Minibinder mutations against a DUF222 domain-containing protein from Nonomuraea

Target sequence: MTQDGDAGVPGSLAKVLADVAAERAAQDARWGTQVLPDGTGGDRAVAESGVARHATDTAAREGALTWRHVLAEEVLEAFAETEPGRLRAELVQVAAVAVKWAQALDRRPSGRPGSTTGVPP

Starting binder, 93 residues: GRYRRRRRRRVYSLEALLDMVEIYIEQSDDREAEGLSPAEAEAVAKEALAANRAGRKAELFEALDRLLDRYGRDPELRRVFREVVEKERRRLQ

This is the structural model for those sequences.
């Protein structure tokens, strides 16, 4: 039975999205609407995304994939995009990976220091 | 696990490929290198950029071959490198 729609359930999608919404409200209260350039694009950014793809694929093949690999690659993919529709889609993916990682943290057994590993997955 | 996400297929420009090589040069251990040292590889990458800007295609491909020999032990980088070089050779014809 899925509980992703219940914000009161630890590790649920709804819980993390509620926390994100609260943080976004706090950001708006402090800084209001901001106007900033994207700062994305260029050959170096494209190259960095390619290196990150390779690092992620290598780590997966070797059984060493981590959340850091997954998030870093997605961020670098966004940094390589200049077309607004594509950049927006990449930013949605960045947010989704961060949310999934937060859900994973919420689902870990609390009160068991050193359980399993203490290192990333 | 599910590590693969929706990746847009990427076609690398020559410039992006050379930037990838620069990143791998930055990661190199000088004492492990057979062939080009990181400093020599940096010079060869700069020569490739200069040759490309000047339209000196034989010099460009010669420089790219030297970089591939040094950094092409990784099968995935080798594949990307060869795809870019083949694309550039077709563009010249």
């Amino acid at each position: 039975m899925t509980q992703d729609g219940d914000a009161g359930v630890p590790g649920s999608l709804a819980k993390v999205l509620a926390d994100v919404a609260a943080e976004r409200a706090a950001q708006d209260a402090r800084w209001g609407t901001q106007v900033l350039p994207d700062g994305t694009g260029g050959d170096r950014a494209v190259a960095e995304s390619g290196v990150a793809r390779h690092a992620t694929d290598t780590a997966a093949r070797e059984g060493a994939l981590t959340w850091r690999h997954v998030l870093a690659e997605e961020v670098l993919e966004a940094f390589a995009e200049t077309e607004p529709g594509r950049l927006r889609a990449e930013l949605v993916q960045v947010a989704a990976v961060a949310v999934k990682w937060a859900q994973a943290l919420d689902r870990r057994p609390s009160g068991r220091p050193g359980s399993t590993t203490g290192v990333p997955p | 696990g599910r590590y693969r996400r929706r990746r847009r297929r990427r076609v690398y420009s020559l410039e992006a490929l050379l930037d990838m090589v620069e990143i791998y040069i930055e990661q190199s251990d000088d004492r492990e290198a057979e062939g080009l040292s990181p400093a020599e590889a940096e010079a060869v990458a700069k020569e490739a950029l200069a040759a490309n800007r000047a339209g000196r295609k034989a010099e460009l491909f010669e420089a790219l071959d030297r970089l591939l020999d040094r950094y092409g032990r990784d099968p995935e980088l080798r594949r990307v490198f060869r795809e870019v070089v083949e694309k550039e050779r077709r563009r010249l014809q």

The site is mostly helical. Target V46, A47, G50 and V51 form a nonpolar patch beside D43 and R44, and the binder's first helix lies there. The binder's arginine-rich N-terminal loop crosses a largely acidic surface that includes target D57, E73, E74, E77 and E81. All structures and outcomes here are computed rather than measured, so read each binding effect as a prediction.

Mutations are always in the binder. Each variant is built on the running best, initially the starting binder.

1. Q: Binder R5 forms salt bridges with target E73 and E74, R8 pairs with target E81, and Y12 rests on target V46 and G50. Is the R5N/R8Y/Y12F variant predicted to bind worse than the running best? A: Yes, far worse. It cannot be placed reliably on the target. Lost charge pairing is a plausible cause, though no mutation is isolated.

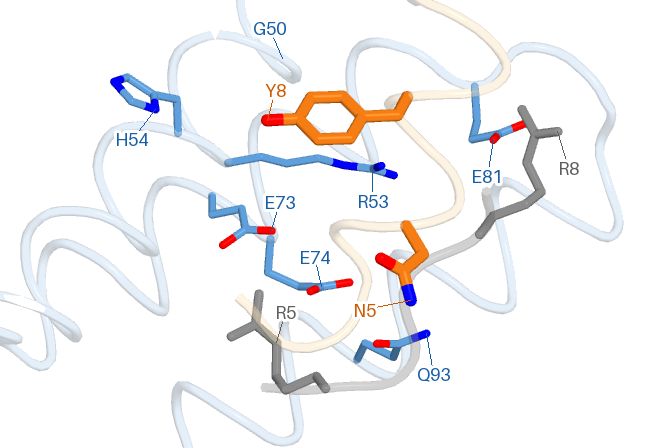
R8Y and R5N laid onto the earlier pose near target R53, E73, E74 and E81, with old side chains gray, new ones orange and target residues blue. Dashes in these pictures mark polar contacts in a single prediction; the text follows the consensus of the predictions, so the two can differ.

2. Q: Binder S13, just before the first helix, grazes target D43. Does S13D reduce predicted affinity? A: Yes, it reduces it. No dependable pose emerges, but the added carboxylate may repel D43.

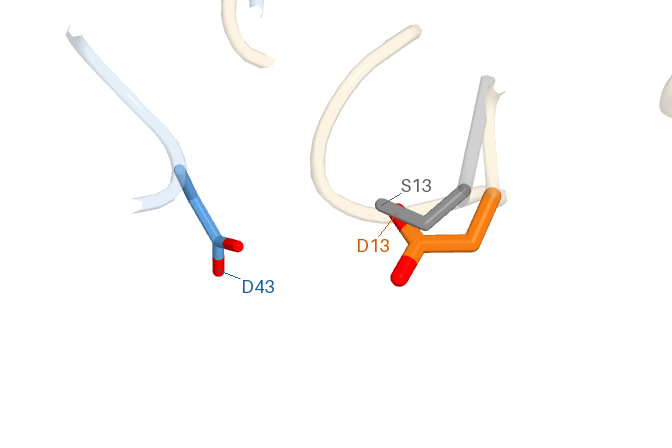
S13D beside target D43.

3. Q: Binder R5 pairs with target E73 and E74, R10 bonds with target S49 and E77, and Y12 touches the nonpolar patch. Quick check on R5E/R10Q/Y12F: gain, loss, or wash? A: A predicted loss. The new contacts are uncertain. A less positive loop probably suits the acidic surface less well, although Y12F may contribute.

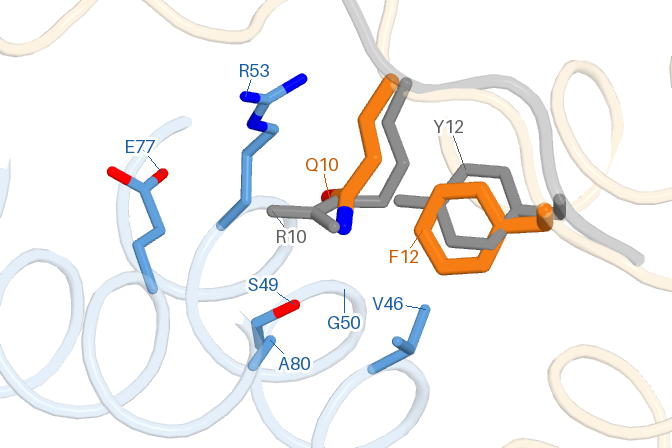
R10Q and Y12F near target V46, S49, G50 and E77.

4. Q: Binder R2 lies near the like charge of target K100, while R10 pairs with target E77. Is the R2M/R10E variant expected to bind more tightly or more loosely than the running best? A: More loosely. Its placement is unresolved. Glutamate facing E77 could turn attraction into repulsion, but the effect of R2M cannot be separated.

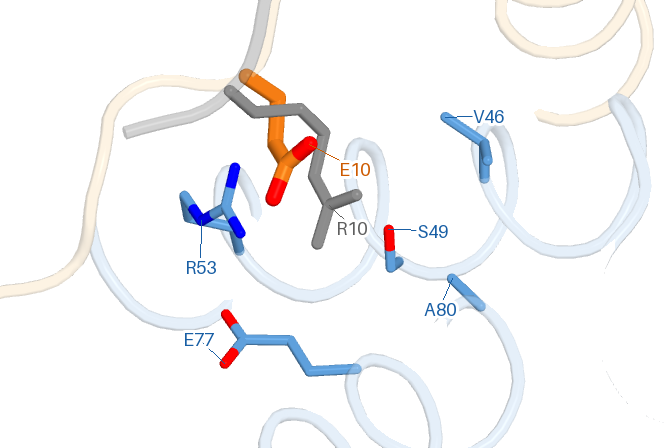
R10E near target S49, R53 and E77.

5. Q: Binder D19, in the first helix, hydrogen-bonds to the backbone of target R44 and sits close to target D43. What is the verdict on D19Y: tighter, looser, or the same? A: Tighter, as modelled, and it becomes the running best. Y19 lies against both target residues. Trading charge repulsion for aromatic packing seems to outweigh losing the hydrogen bond, along with the contacts of binder I23 with target R44 and binder E76 with target H54.

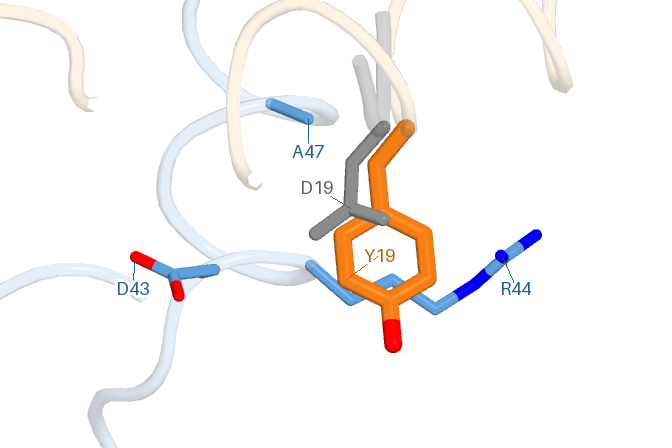
D19Y with target D43, R44 and A47.

6. Q: Binder R4 now pairs with target D57, and M20, in the first helix, covers target A47, G50 and V51. Would the R4K/M20L variant hurt the binder's grip? A: Yes, it is predicted to weaken binding. K4 keeps the salt bridge, but binder L20 and Y12 miss G50, and binder Y24 leaves V51. Branched leucine may fit this patch less well than flexible methionine, though R4K could also matter.

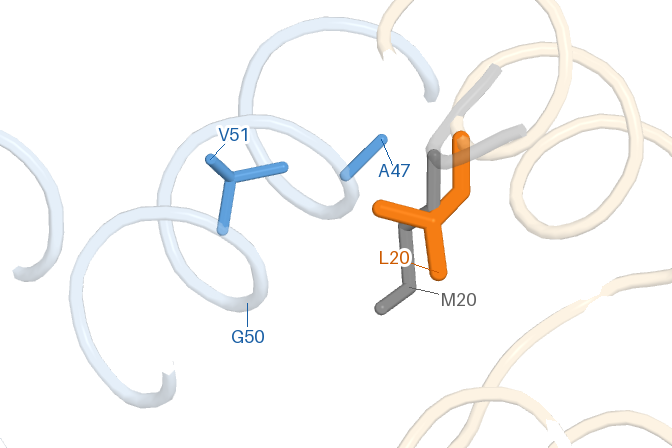
M20L with target A47, G50 and V51.

7. Q: Binder R4 pairs with target D57, I23 in the first helix touches target A47, E48 and V51, and binder F81 in the fourth has no lasting target contact. Is the R4T/I23M/F81I variant predicted to bind worse than the running best? A: No, better, and all three mutations carry forward. T4 hydrogen-bonds to target E74, while M23 keeps isoleucine's partners and also reaches target R44. Either gain might offset the contacts lost elsewhere, including binder D74's hydrogen bond to target H54, but no single mutation can take the credit.

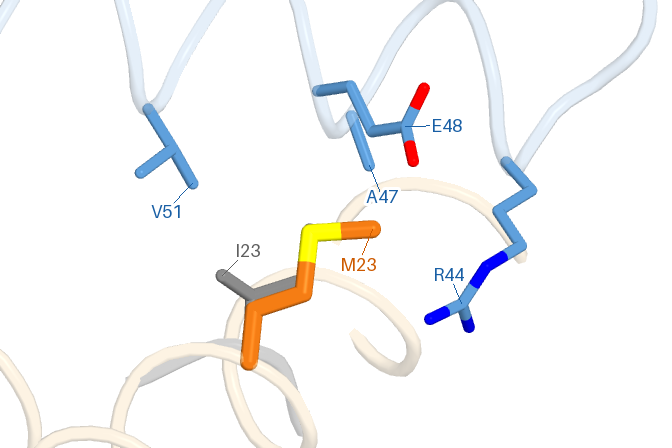
I23M with target R44, A47, E48 and V51.

8. Q: Binder R10 now pairs with target E81, close to the positive target R53. Does R10W reduce predicted affinity? A: Yes, it reduces it. W10 lies against target V46, A80 and E81 and hydrogen-bonds to target S49. The salt bridge goes, binder Y3 leaves target T56, and binder M20 trades target V51 for G50. In this sequence, the new packing apparently fails to repay those losses.

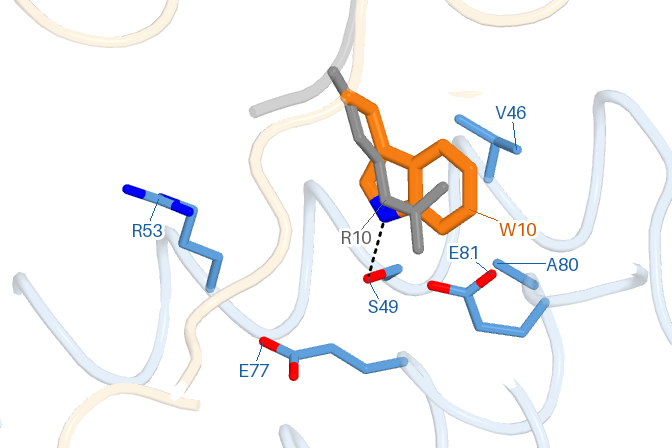
R10W with target V46, S49, A80 and E81.

9. Q: Binder A43, in the second helix, makes no consistent contact with the target. Quick check on A43R: gain, loss, or wash? A: A predicted wash, so the running best stays. The arginine finds no target partner either, which probably explains why little changes.

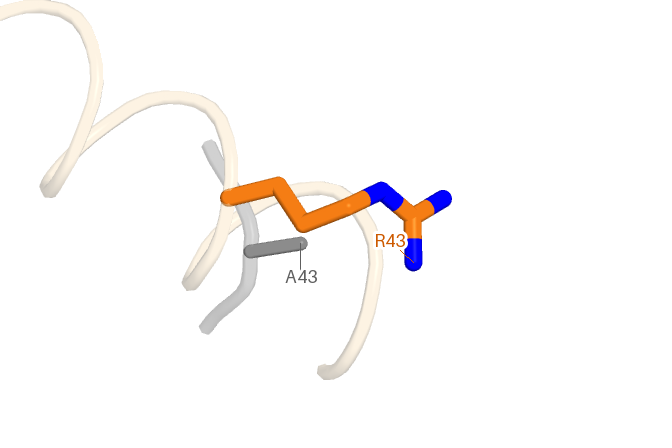
A43R, with no target residue close enough to draw.

10. Q: Binder S13 now hydrogen-bonds to target D43. Would you expect the S13T variant to bind more tightly or more loosely than the running best? A: Neither; it is predicted to bind about as well, and is not kept. T13 makes the same bond, suggesting that either small hydroxyl side chain serves.

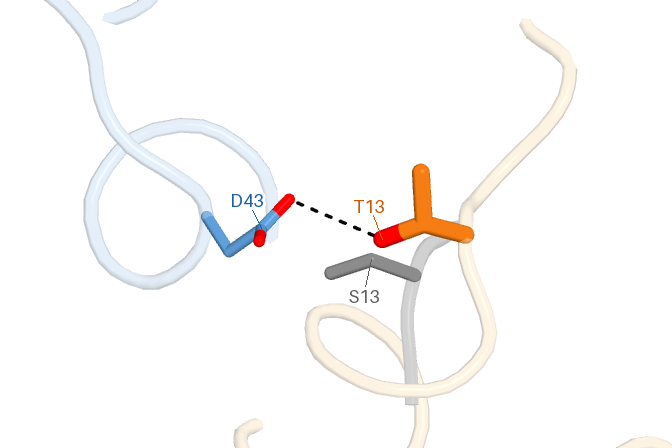
S13T beside target D43.

11. Q: Binder D65 in the third helix, G72 in a loop and V84 in the fourth helix all lack stable target contacts. What is the verdict on D65E/G72F/V84L: tighter, looser, or the same? A: Far looser, by prediction. The replacements do not engage the target either, and binder E22 loses its salt bridge to target R44. Contacts explain little here, but replacing a loop glycine might strain the fold.

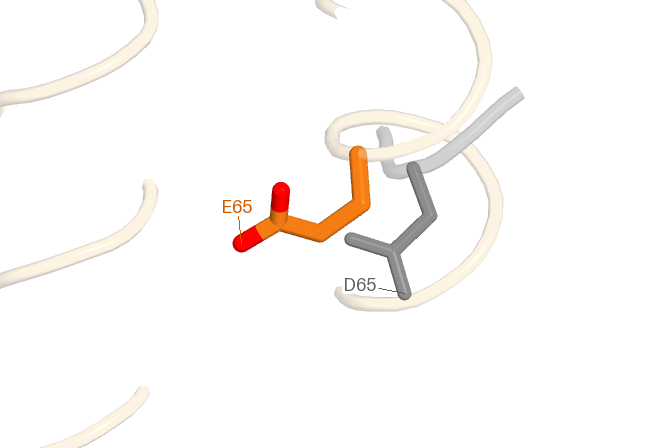
D65E with the old binder laid onto the new pose and no target residue within drawing range.

12. Q: Binder G1 makes backbone hydrogen bonds with target E74 and E77, T4 also bonds to E74, and E26 in the first helix now has no regular target partner. Would the G1Q/T4R/E26D variant hurt the binder's grip? A: Yes, predicted binding weakens greatly. None of the new residues holds on to the target. The loop's tip may need small residues to settle against E74, though the mutations are not tested separately.

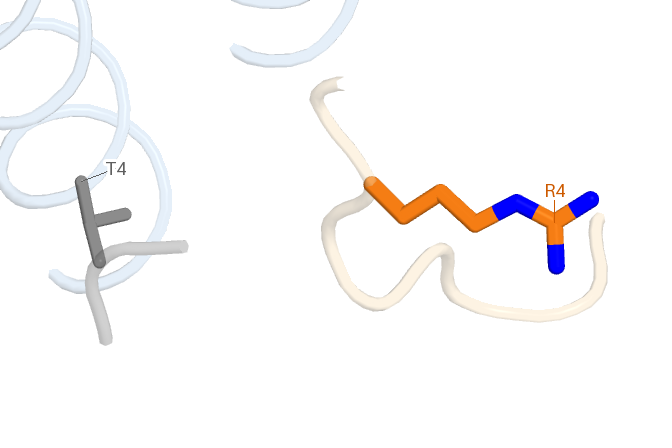
T4R with the old binder laid onto the new pose and no target residue near enough to show.

13. Q: Binder R7, in the N-terminal loop, lies along target R53 and forms salt bridges with target D57 and E73. Is the R7K variant predicted to bind worse than the running best? A: Yes, worse. K7 keeps those partners, while binder Y3 slips off target T56. The contacts hardly explain the drop, but arginine's broad guanidinium group may span the acids better than lysine's amine.

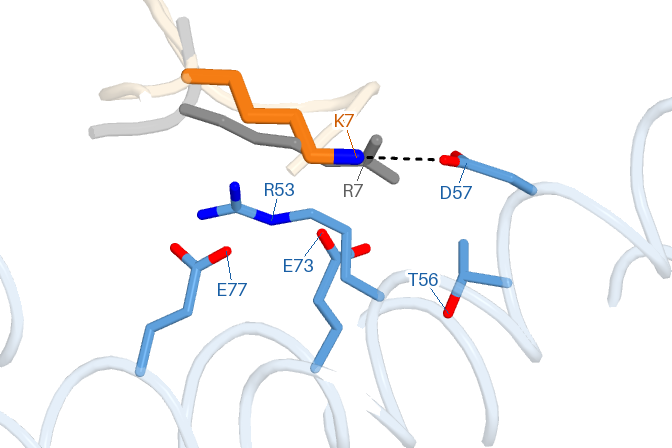
R7K with target R53, T56, D57 and E73.

14. Q: Binder R10 pairs with target E81, while binder E59 in the third helix has no persistent target contact. Does R10W/E59A reduce predicted affinity? A: Yes, it reduces it. W10 meets target V46, S49, A80 and E81, and A59 stays uninvolved. Binder R2 gains target A60 and R6 gains a backbone hydrogen bond with target Q93, yet E59A apparently cannot make up for the exchange at position 10.

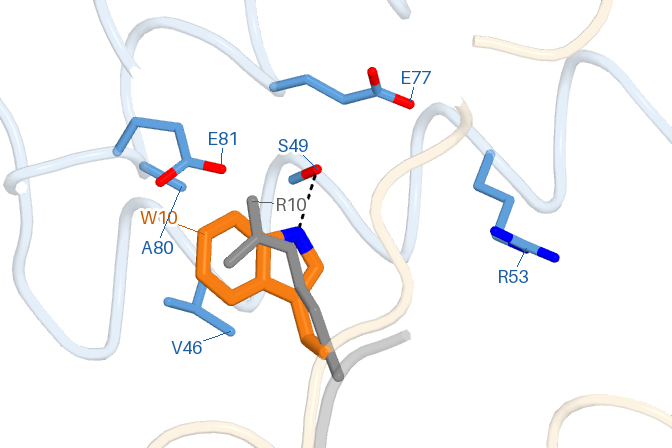
R10W among target V46, S49, A80 and E81.

15. Q: Binder G1 bonds to target E74 and E77, R7 to target D57 and E73, and R8 to target E81 and, through a backbone hydrogen bond, R53. Quick check on G1A/R7F/R8K: gain, loss, or wash? A: A large predicted loss. A1 only brushes target E74 and Q93, F7 has no stable partner, and K8 is left near the positive target R86. Removing several polar anchors together probably releases the loop.

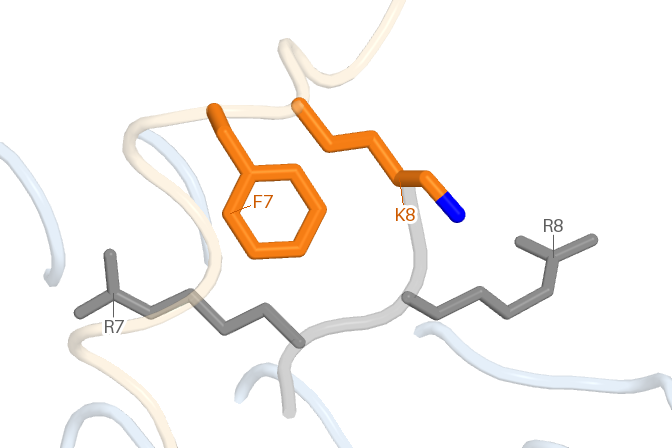
R7F and R8K with the old binder laid onto the new pose and no target residue close enough to draw.

16. Q: Binder R5 now rests against target Q93. Is the R5E variant expected to bind more tightly or more loosely than the running best? A: Far more loosely. E5 makes no lasting contact with the target. Lost packing alone seems too little to explain this, so the charge reversal probably works against the wider acidic surface.

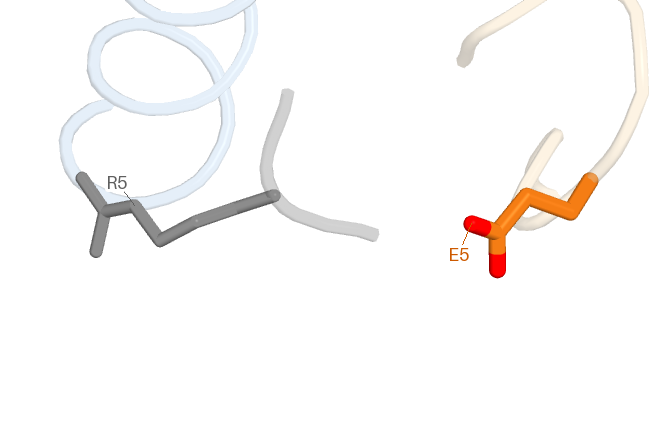
R5E with the old binder laid onto the new pose and no target residue within drawing range.

17. Q: Binder R10 pairs with target E81, and L14, early in the first helix, has no consistent target contact. What is the verdict on R10W/L14E: tighter, looser, or the same? A: Tighter, as computed, and the pair joins the running best. W10 sits on target V46 and A80, while E14 has no target partner. Since R10W alone fares worse, L14E appears to make the difference, at least alongside tryptophan. Contacts do not show why, as the gains by binder R2 and R6 also occur in variant 14. Glutamate might stabilize the start of the helix.

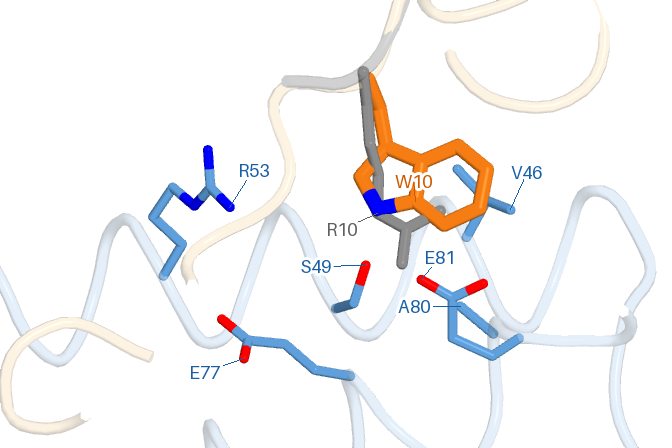
R10W near target V46, R53, A80 and E81.

18. Q: Binder A16, in the first helix, nestles against target D43. Would the A16G variant hurt the binder's grip? A: Yes, it is predicted to weaken binding sharply. No trustworthy pose remains. Glycine removes the contacting methyl group and tends to loosen helices, and either effect could be responsible.

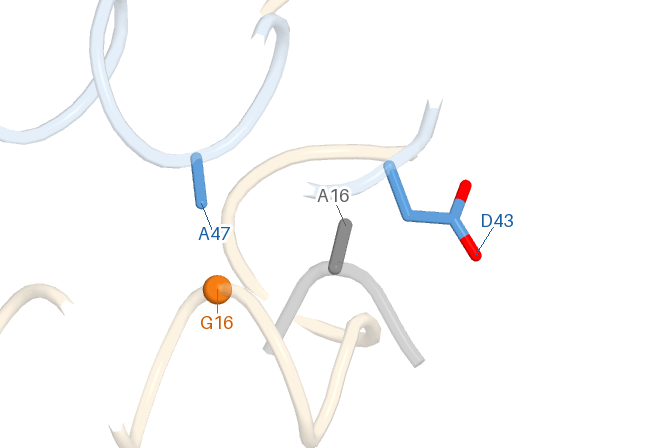
A16G with target D43 and A47.

19. Q: Binder L64 and R89, in the third and fourth helices, have no regular target partners. Is the L64G/R89L variant predicted to bind worse than the running best? A: Yes, far worse. Its position on the target is uncertain, so contacts give no explanation. Glycine within a helix may destabilize the fold, though R89L could share the blame.

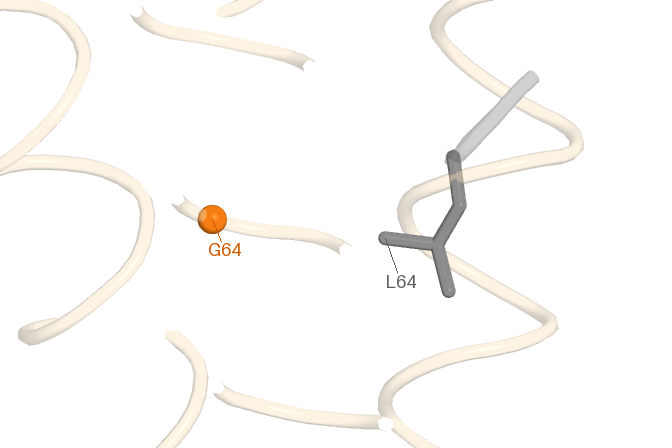
L64G laid onto the earlier pose, with no target residue near enough to show.

The overall best is variant 17, which carries R4T, R10W, L14E, D19Y, I23M and F81I. It is predicted to bind far better than the starting binder, and its interface is modelled with confidence.

Final sequence: GRYTRRRRRWVYSEEALLYMVEMYIEQSDDREAEGLSPAEAEAVAKEALAANRAGRKAELFEALDRLLDRYGRDPELRRVIREVVEKERRRLQ

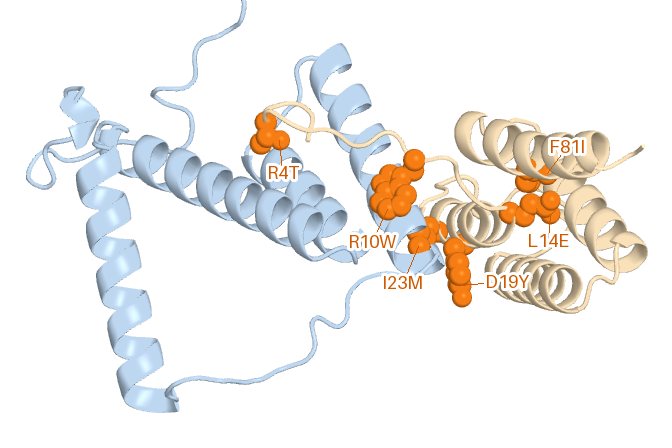
The final complex, with the target pale blue, the binder pale orange and side chains that differ from the start as orange spheres.

On the target's acidic surface, the predictions favor a positive loop rich in hydrogen bonds. Binder R7 pairs with target D57 and E73, where lysine serves less well, and R8 pairs with target E81. Small G1 and T4 hold target E74. Tryptophan at position 10, over target V46 and A80, is favored only in the variant that also has L14E.

Around the nonpolar patch, they favor a helix with tyrosine at 19 against target D43 and R44, and alanine rather than glycine at 16. Serine or threonine at 13 supplies a hydroxyl for D43. Flexible methionines at 20 and 23 cover target A47 and V51, though the evidence for each comes from combined mutations.

The predictions argue against acidic residues at binder positions 5 and 13, and probably 10, and against stripping several anchors from the loop at once. They also suggest caution with glycine in helices and with bulky replacements for loop glycines, even away from the interface.